# A nanobody against cytochrome c oxidase assembly factor 6

The surface this nanobody covers is a helical face of cytochrome c oxidase assembly factor 6, from Saccharomycetales yeast. It mixes exposed aromatic rings with lysines and acidic side chains. Nothing here has been made or tested: all structures and binding effects are predictions.

Target sequence: MGLFSKEKSPEAPNRSKREKCWESRDIYFKCLDRIDVVNPLDKNVQDKISKNCSKEDAQFQKDCVASWVKYFKEKRPFDIKKEKILREAAEQQANAKIEK

Starting nanobody: QVQLQESGGGLVQPGGSLRLSCAASGTTISDKILGWYRQAPGKERELVASILFPDSTDYAESVEGRFTISRDNVKNTLYLQMNSLKPEDTAMYYCRDYGGDSWGQGTQVTVSS

Modelled complex:
């Protein structure tokens, strides 16, 4: 059996599990972005996720241990809020510097 | 089986510091995803800080630069160092183990003059 039956990086076997998990997470979250789902644990959006992102969700759950899946799903709404705050602050600074 | 016990809360003046502790029993925390949440009266529980690895941490925007999450694997204890405390930091603080459904009982932090 080949030691490098690899997918991502043949040089770093230990990091490949972590990187697979994060890659699958990102693919799933990008799918959630397309259907405007912020909180994937909201009961009201479960049918929408199942119809549109079930493959991505399944792969994410396959590539990550359950605790990481729970963590990333719980964290997503907070990450989106943080990104919005930082983006708005950057836009305000850019507008002030342009100064019309 | 898994028990989490927060401590270190109290009353402190604005600008002050506190260190919260979360002692874990029934599990080893060295390889777990852990976090601190807080809940102010009338508000939903909010993620404050999380730690995946010894050097992989994340913070809410409102506390970044002021709070530091860490763990001591020998003492099996999670910490939250809180500096430059503001009245807005007043809340019940909880530790969380993402490996299960475990929450701590909470420790009250009150920041007032």
């Amino acid at each position: 059996m080949g030691l490098f039956s690899k997918e991502k990086s043949p040089e770093a076997p230990n990091r490949s599990k972590r990187e697979k998990c994060w890659e699958s997470r990102d693919i799933y979250f990008k799918c959630l972005d397309r259907i405007d789902v912020v909180n994937p644990l909201d009961k009201n959006v479960q049918d929408k996720i199942s119809k549109n992102c079930s493959k991505e969700d399944a792969q994410f759950q396959k590539d990550c241990v359950a605790s990481w899946v729970k963590y990333f799903k719980e964290k997503r709404p907070f990450d989106i809020k943080k990104e919005k705050i930082l983006r708005e602050a950057a836009e305000q600074q850019a507008n002030a510097k342009i100064e019309k | 089986q898994v028990q989490l016990q927060e401590s270190g809360g109290g009353l402190v003046q604005p600008g002050g510091s506190l260190r919260l502790s979360c002692a874990a029993s029934g599990t080893t925390i060295s390889d777990k995803i852990l976090g601190w949440y807080r809940q102010a009266p009338g508000k939903e529980r909010e993620l404050v800080a999380s730690i995946l690895f010894p050097d992989s941490t994340d913070y809410a925007e409102s506390v970044e630069g002021r709070f530091t999450i860490s763990r001591d694997n020998v003492k099996n204890t999670l910490y939250l160092q809180m500096n430059s405390l503001k009245p807005e930091d007043t809340a019940m603080y909880y530790c969380r183990d993402y490996g299960g459904d475990s929450w701590g009982q909470g420790t009250q932090v009150t920041v007032s003059s």

Residues are numbered sequentially along each chain, with no antibody numbering scheme. Every edit is to the binder, and each variant is compared with the working design, the best so far.

## Around the target's Tyr71 and Glu74

Arg96, in the binder's CDR3, forms a salt bridge with target Glu74 while lying near the like charge of Lys70. Does Arg96→Tyr leave binding intact?

Result: No, it is predicted to impair binding severely. The variant has no reliable placement on the target. Tyrosine removes the repulsion from Lys70, but losing the charge partner for Glu74 probably costs much more.

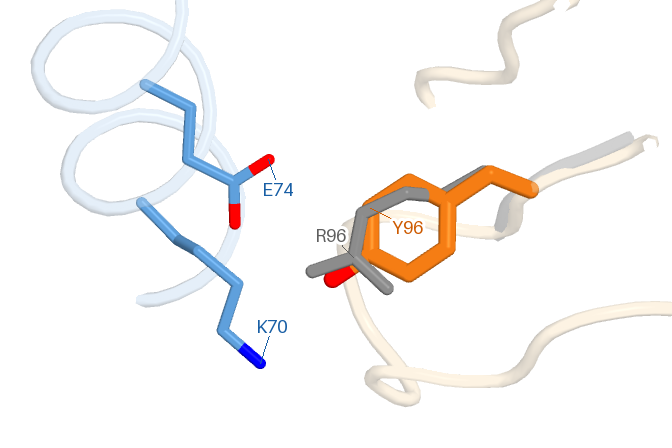
Arg96→Tyr laid onto the earlier pose near Lys70 and Glu74, with the old side chain gray, the new one orange and target residues blue. Dashes in these pictures mark polar contacts in a single prediction; the text follows the consensus of the predictions, so the two can differ.

Ser50, in CDR2, rests against target Tyr71 and hydrogen-bonds to it. How would you describe the impact of Ser50→Val on binding?

Result: Negative, most likely. The modelled complex becomes uncertain. Valine is only a little larger, but it has no hydroxyl to keep the hydrogen bond.

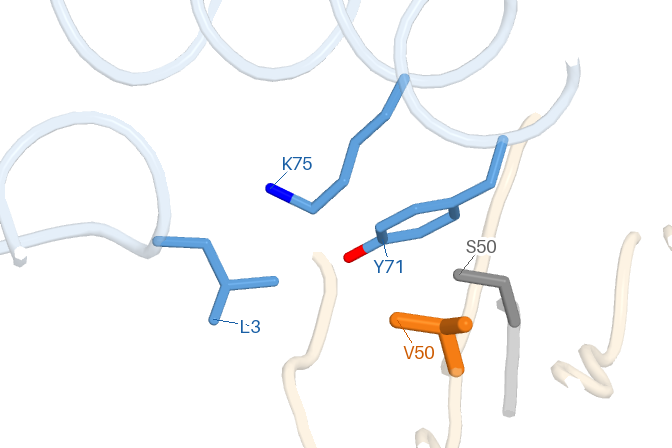
Ser50→Val with target Leu3, Tyr71 and Lys75.

With the same serine bonded to target Tyr71, is binding increased, decreased or unchanged by Ser50→His?

Result: Sharply decreased, in the prediction, with no dependable pose. Histidine can form hydrogen bonds, so its ring may simply be too bulky here.

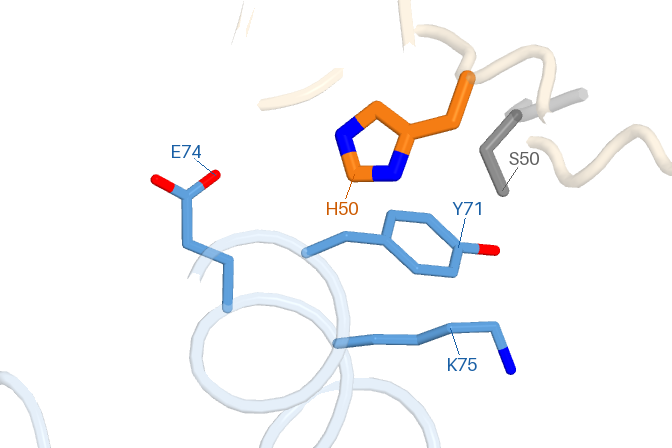
Ser50→His with target Tyr71, Glu74 and Lys75.

Ile33, in CDR1, lies against target Trp68 and Tyr71. How would Ile33→Val change the binder's engagement with the target?

Result: It is predicted to strengthen engagement, and Val33 joins the working design. Valine keeps both contacts. Binder Leu52 now reaches target Phe72, while binder Phe53 loses touch with Arg18. Trimming one carbon may let the neighbouring loop settle closer to the aromatic rings.

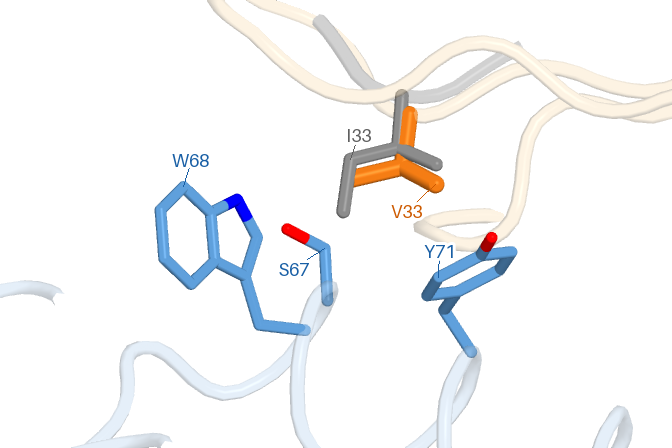
Ile33→Val with target Ser67, Trp68 and Tyr71.

## The CDR3 loop

Binder Gly99 only grazes target Ser67. Is Gly99→Val a gain, a loss or a wash?

Result: A predicted wash, so glycine stays. Valine makes fuller contact with Ser67, and binder Glu61 touches target Ile85. There seems to be room for a side chain, though the added contact brings no clear benefit.

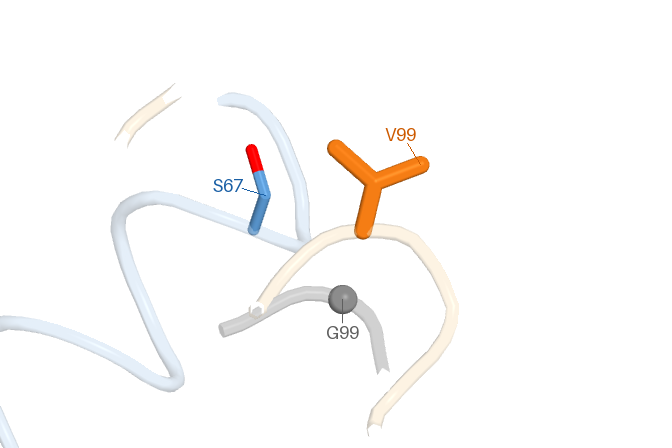
Gly99→Val beside target Ser67.

Binder Arg96 touches and pairs with target Glu74, and binder Tyr98 lies across Tyr71 and Glu74. Do Arg96→Asn and Tyr98→Ile together leave binding intact?

Result: No, the computed loss is large, and the binder's position becomes unclear. A charge and an aromatic ring disappear at once, so the damage cannot be assigned to either edit.

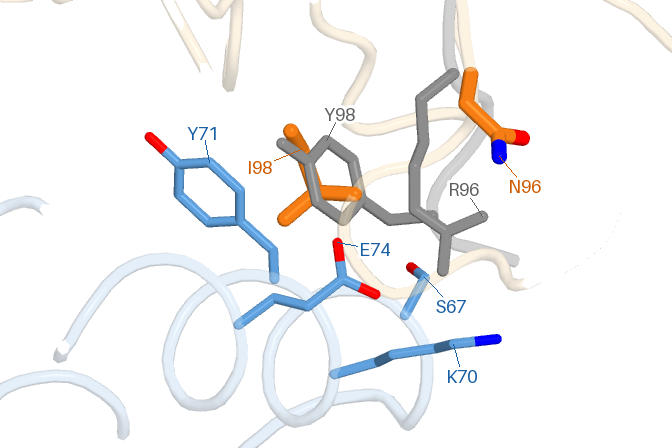
Arg96→Asn and Tyr98→Ile laid onto the earlier pose, with target Ser67, Lys70, Tyr71 and Glu74.

Back at binder Gly99, which just brushes target Ser67, how would you describe the impact of Gly99→Ser?

Result: Positive, most likely, and Ser99 is carried forward. Serine also only brushes Ser67, so the contacts do not explain the gain. A small polar residue may suit this edge of the interface.

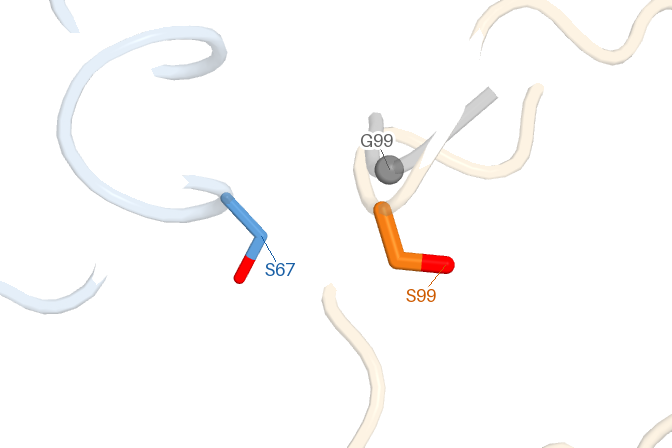
Gly99→Ser beside target Ser67.

Binder Arg96 still bridges to target Glu74, close to Lys70. Is binding increased, decreased or unchanged by Arg96→Gln?

Result: Greatly decreased, as modelled, and no convincing complex emerges. Glutamine is long and polar but neutral, which suggests that the positive charge itself matters.

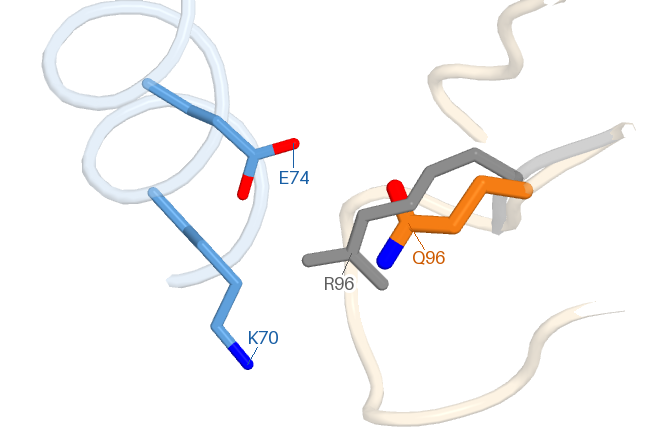
Arg96→Gln laid onto the earlier pose, with target Lys70 and Glu74.

## Along the helix from Lys82 to Tyr71

Tyr59, in the binder's CDR2, makes a backbone hydrogen bond to target Lys82. How would Tyr59→Trp change engagement?

Result: It is expected to weaken engagement greatly. The backbone bond survives, but the salt bridge from binder Glu64 to Lys82 is lost. The larger ring may disturb the neighbouring framework that presents Glu64.

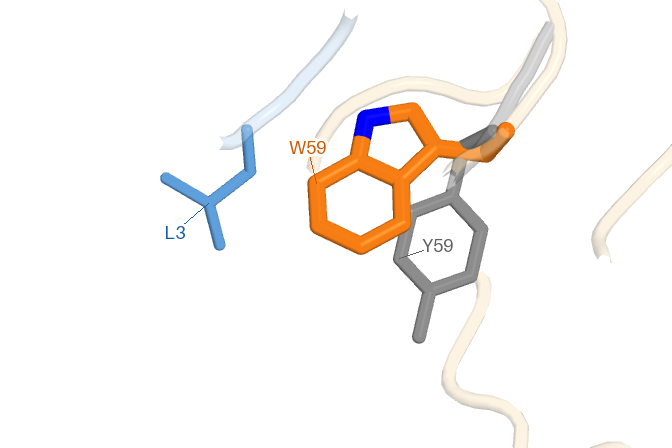
Tyr59→Trp with target Leu3, the old binder laid onto the new pose.

Binder Tyr98 covers target Tyr71 and Glu74. Is Tyr98→Asp a gain, a loss or a wash?

Result: A heavy predicted loss, leaving the pose in doubt. Aspartate removes the ring and would put a negative charge near Glu74, and both changes probably hurt.

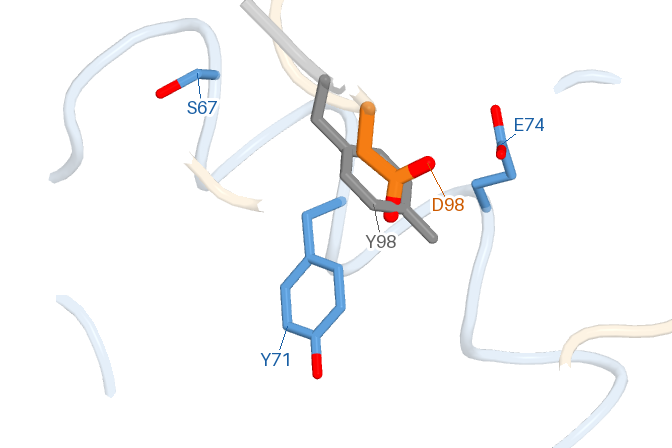
Tyr98→Asp laid onto the earlier pose, with target Ser67, Tyr71 and Glu74.

Binder Tyr59 holds target Lys82 through its backbone, while binder Tyr98 leans on Tyr71 and Glu74. Do Tyr59→Phe and Tyr98→Thr together leave binding intact?

Result: No, they are predicted to impair it badly, and the fit to the target is unresolved. Threonine is probably too short to replace the ring at 98, but a cost from Phe59 cannot be excluded.

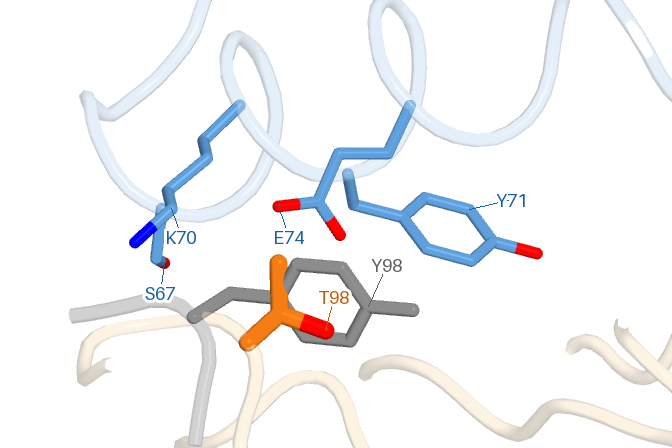
Tyr98→Thr with target Ser67, Lys70, Tyr71 and Glu74.

Binder Tyr98 offers both a ring and a hydroxyl where it meets target Tyr71 and Glu74. How would you describe the impact of Tyr98→Phe?

Result: Negligible, most likely, and the working design keeps tyrosine. Phenylalanine preserves both contacts, implying that the ring does the work and the hydroxyl adds little.

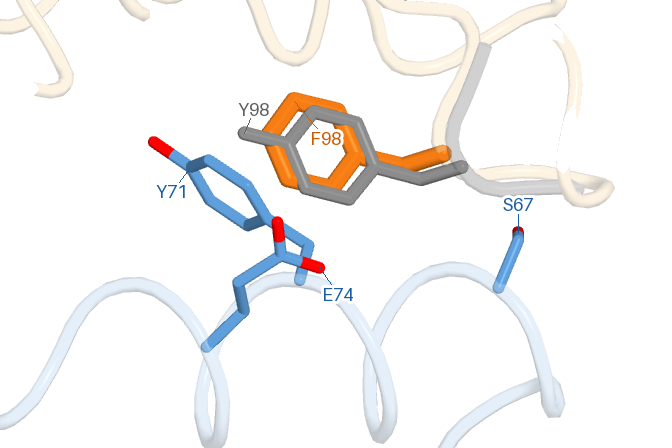
Tyr98→Phe with target Ser67, Tyr71 and Glu74.

Pro54, in the binder's CDR2, has no lasting target contact, whereas binder Tyr98 sits against Tyr71 and Glu74. Is binding increased, decreased or unchanged by Pro54→Glu with Tyr98→Arg?

Result: Much decreased, by prediction, with no trustworthy placement. Arginine might in principle pair with Glu74, but it lacks the aromatic ring. Removing proline could also loosen CDR2, and the two effects cannot be separated.

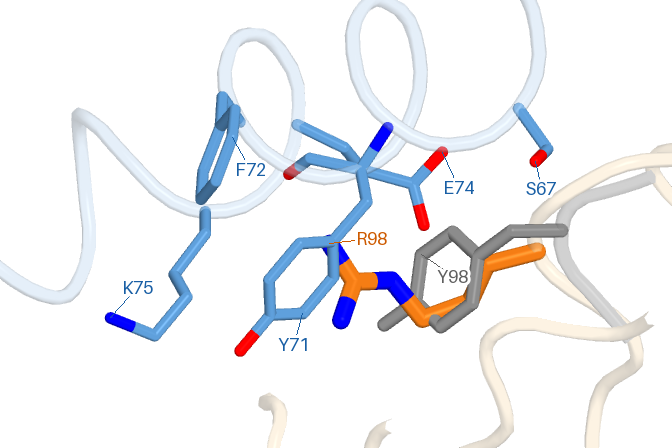
Tyr98→Arg laid onto the earlier pose, with target Ser67, Tyr71, Phe72, Glu74 and Lys75.

## CDR2 against the target's aromatic patch

Binder Ser50 sits hydrogen-bonded against target Tyr71. How would Ser50→Phe change engagement?

Result: It weakens modelled engagement drastically, and the binder finds no settled position. Two aromatic rings can stack well, but this site probably has no room for another, and the hydroxyl is gone too.

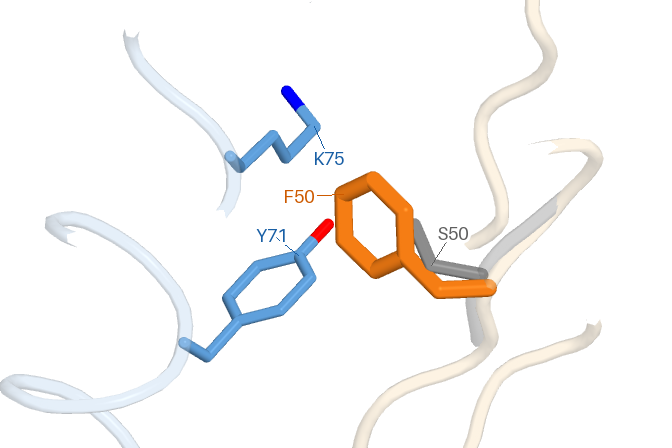
Ser50→Phe laid onto the earlier pose, with target Tyr71 and Lys75.

Binder Leu52 nestles among target Trp68, Tyr71 and Phe72. Is Leu52→Phe a gain, a loss or a wash?

Result: A large computed loss. Phenylalanine keeps only the contact with Tyr71. Its rigid, flat ring apparently fits the space among these residues less well than branched leucine.

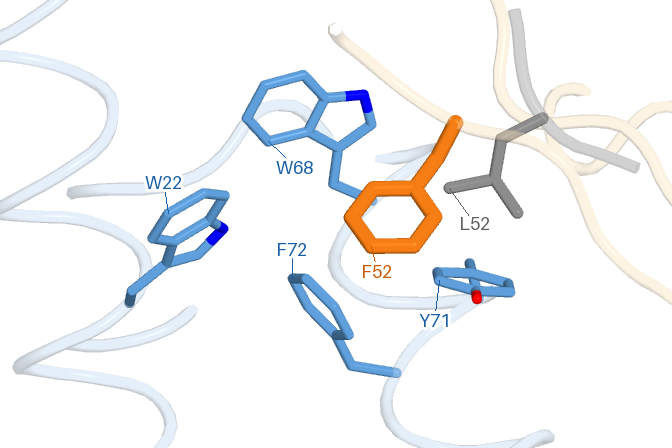
Leu52→Phe with target Trp22, Trp68, Tyr71 and Phe72.

Given the hydrogen bond from binder Ser50 to target Tyr71, does Ser50→Asp leave binding intact?

Result: No, severe impairment is predicted, and the pose is unreliable. Aspartate is fairly small and accepts hydrogen bonds, but burying its charge against an aromatic ring is probably costly.

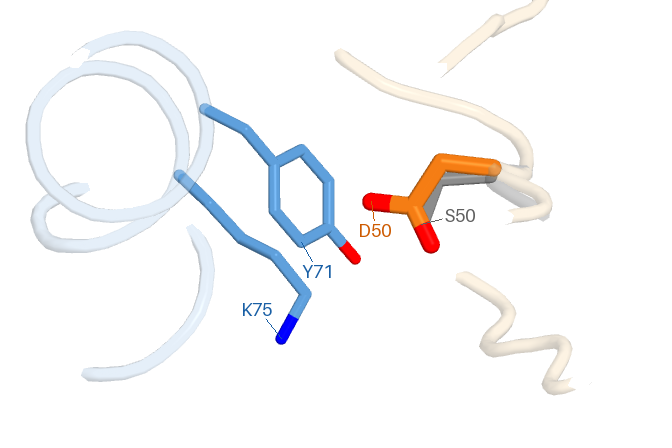
Ser50→Asp laid onto the earlier pose, with target Tyr71 and Lys75.

## CDR2 and CDR3, near the target's Lys70 and Tyr71

Asp55, in the binder's CDR2, makes no regular target contact, and Gly100, in CDR3, forms a backbone hydrogen bond to target Lys70. How would you describe the impact of Asp55→Gly with Gly100→Asn?

Result: Positive, most likely, and both edits enter the working design. Neither new residue holds a consistent target contact, and the backbone bond is lost, so the contacts do not account for the improvement. Loop shape may play a part, but neither edit can be credited alone.

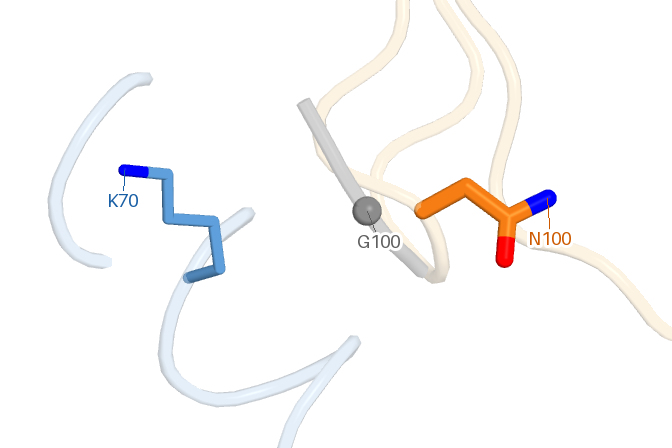
Gly100→Asn near target Lys70.

In this updated design, binder Arg96 still pairs with target Glu74 beside Lys70. Is binding increased, decreased or unchanged by Arg96→Tyr now?

Result: Steeply decreased in the prediction, again without a credible pose. The edits gathered elsewhere do not appear to compensate for the missing salt bridge.

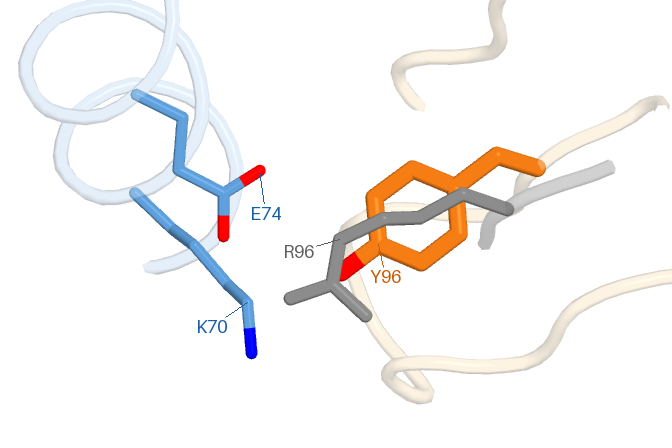
Arg96→Tyr with target Lys70 and Glu74.

Binder Leu52 touches target Trp68, Tyr71 and Phe72, and binder Tyr98 now touches Lys70, Tyr71 and Glu74. How would Leu52→Ser with Tyr98→Asp change engagement?

Result: It is predicted to weaken engagement greatly, and the complex is poorly defined. Both edits strip nonpolar surface from around Tyr71. Asp98 was already damaging alone, so the share due to Ser52 is unknown.

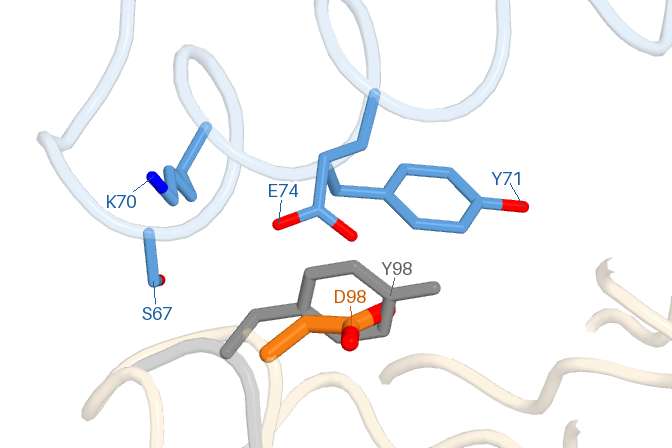
Tyr98→Asp laid onto the earlier pose, with target Ser67, Lys70, Tyr71 and Glu74.

## The whole interface

The best design carries Ile33→Val, Asp55→Gly, Gly99→Ser and Gly100→Asn. It is predicted to bind far better than the starting nanobody, and its interface is modelled with confidence.

Final nanobody: QVQLQESGGGLVQPGGSLRLSCAASGTTISDKVLGWYRQAPGKERELVASILFPGSTDYAESVEGRFTISRDNVKNTLYLQMNSLKPEDTAMYYCRDYSNDSWGQGTQVTVSS

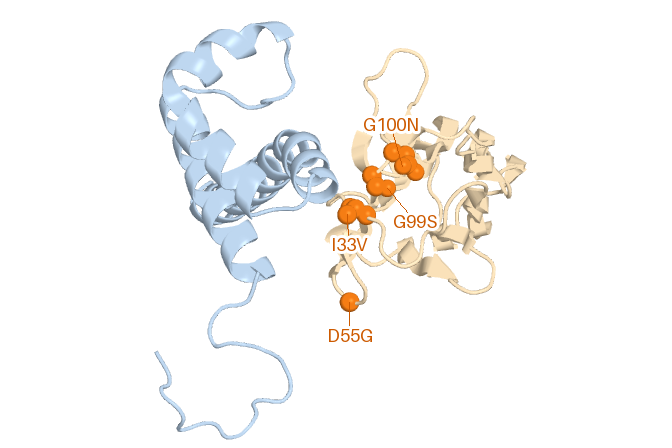
The final complex, with the target pale blue, the binder pale orange and the side chains that differ from the start as orange spheres.

The predictions favor a close fit around target Tyr71 and its neighbours Trp68 and Phe72. On the binder, that means a compact valine at 33, a small, neutral, hydrogen-bonding serine at 50, leucine at 52 and an aromatic ring, tyrosine or phenylalanine, at 98. Binder Phe53, never varied, extends this patch to target Arg18 and Trp22.

They also favor charge pairing along the helix, above all binder Arg96 with target Glu74, even with Lys70 nearby. Binder Asp58 pairs with Lys75 and Lys82, Glu64 with Lys82 and Asp101 with Lys70. In the framework, Tyr37 hydrogen-bonds to Glu74 and joins Leu47 against target Phe78. These supporting residues were not edited, so their individual worth is unknown.

The changes to avoid, by these predictions, are neutral replacements for Arg96, added bulk or charge at 50, larger rings at 52 or 59, and loss of the ring at 98. The loop margins look more open to change: they favor serine at 99, and glycine at 55 together with asparagine at 100, for reasons the contacts leave unexplained.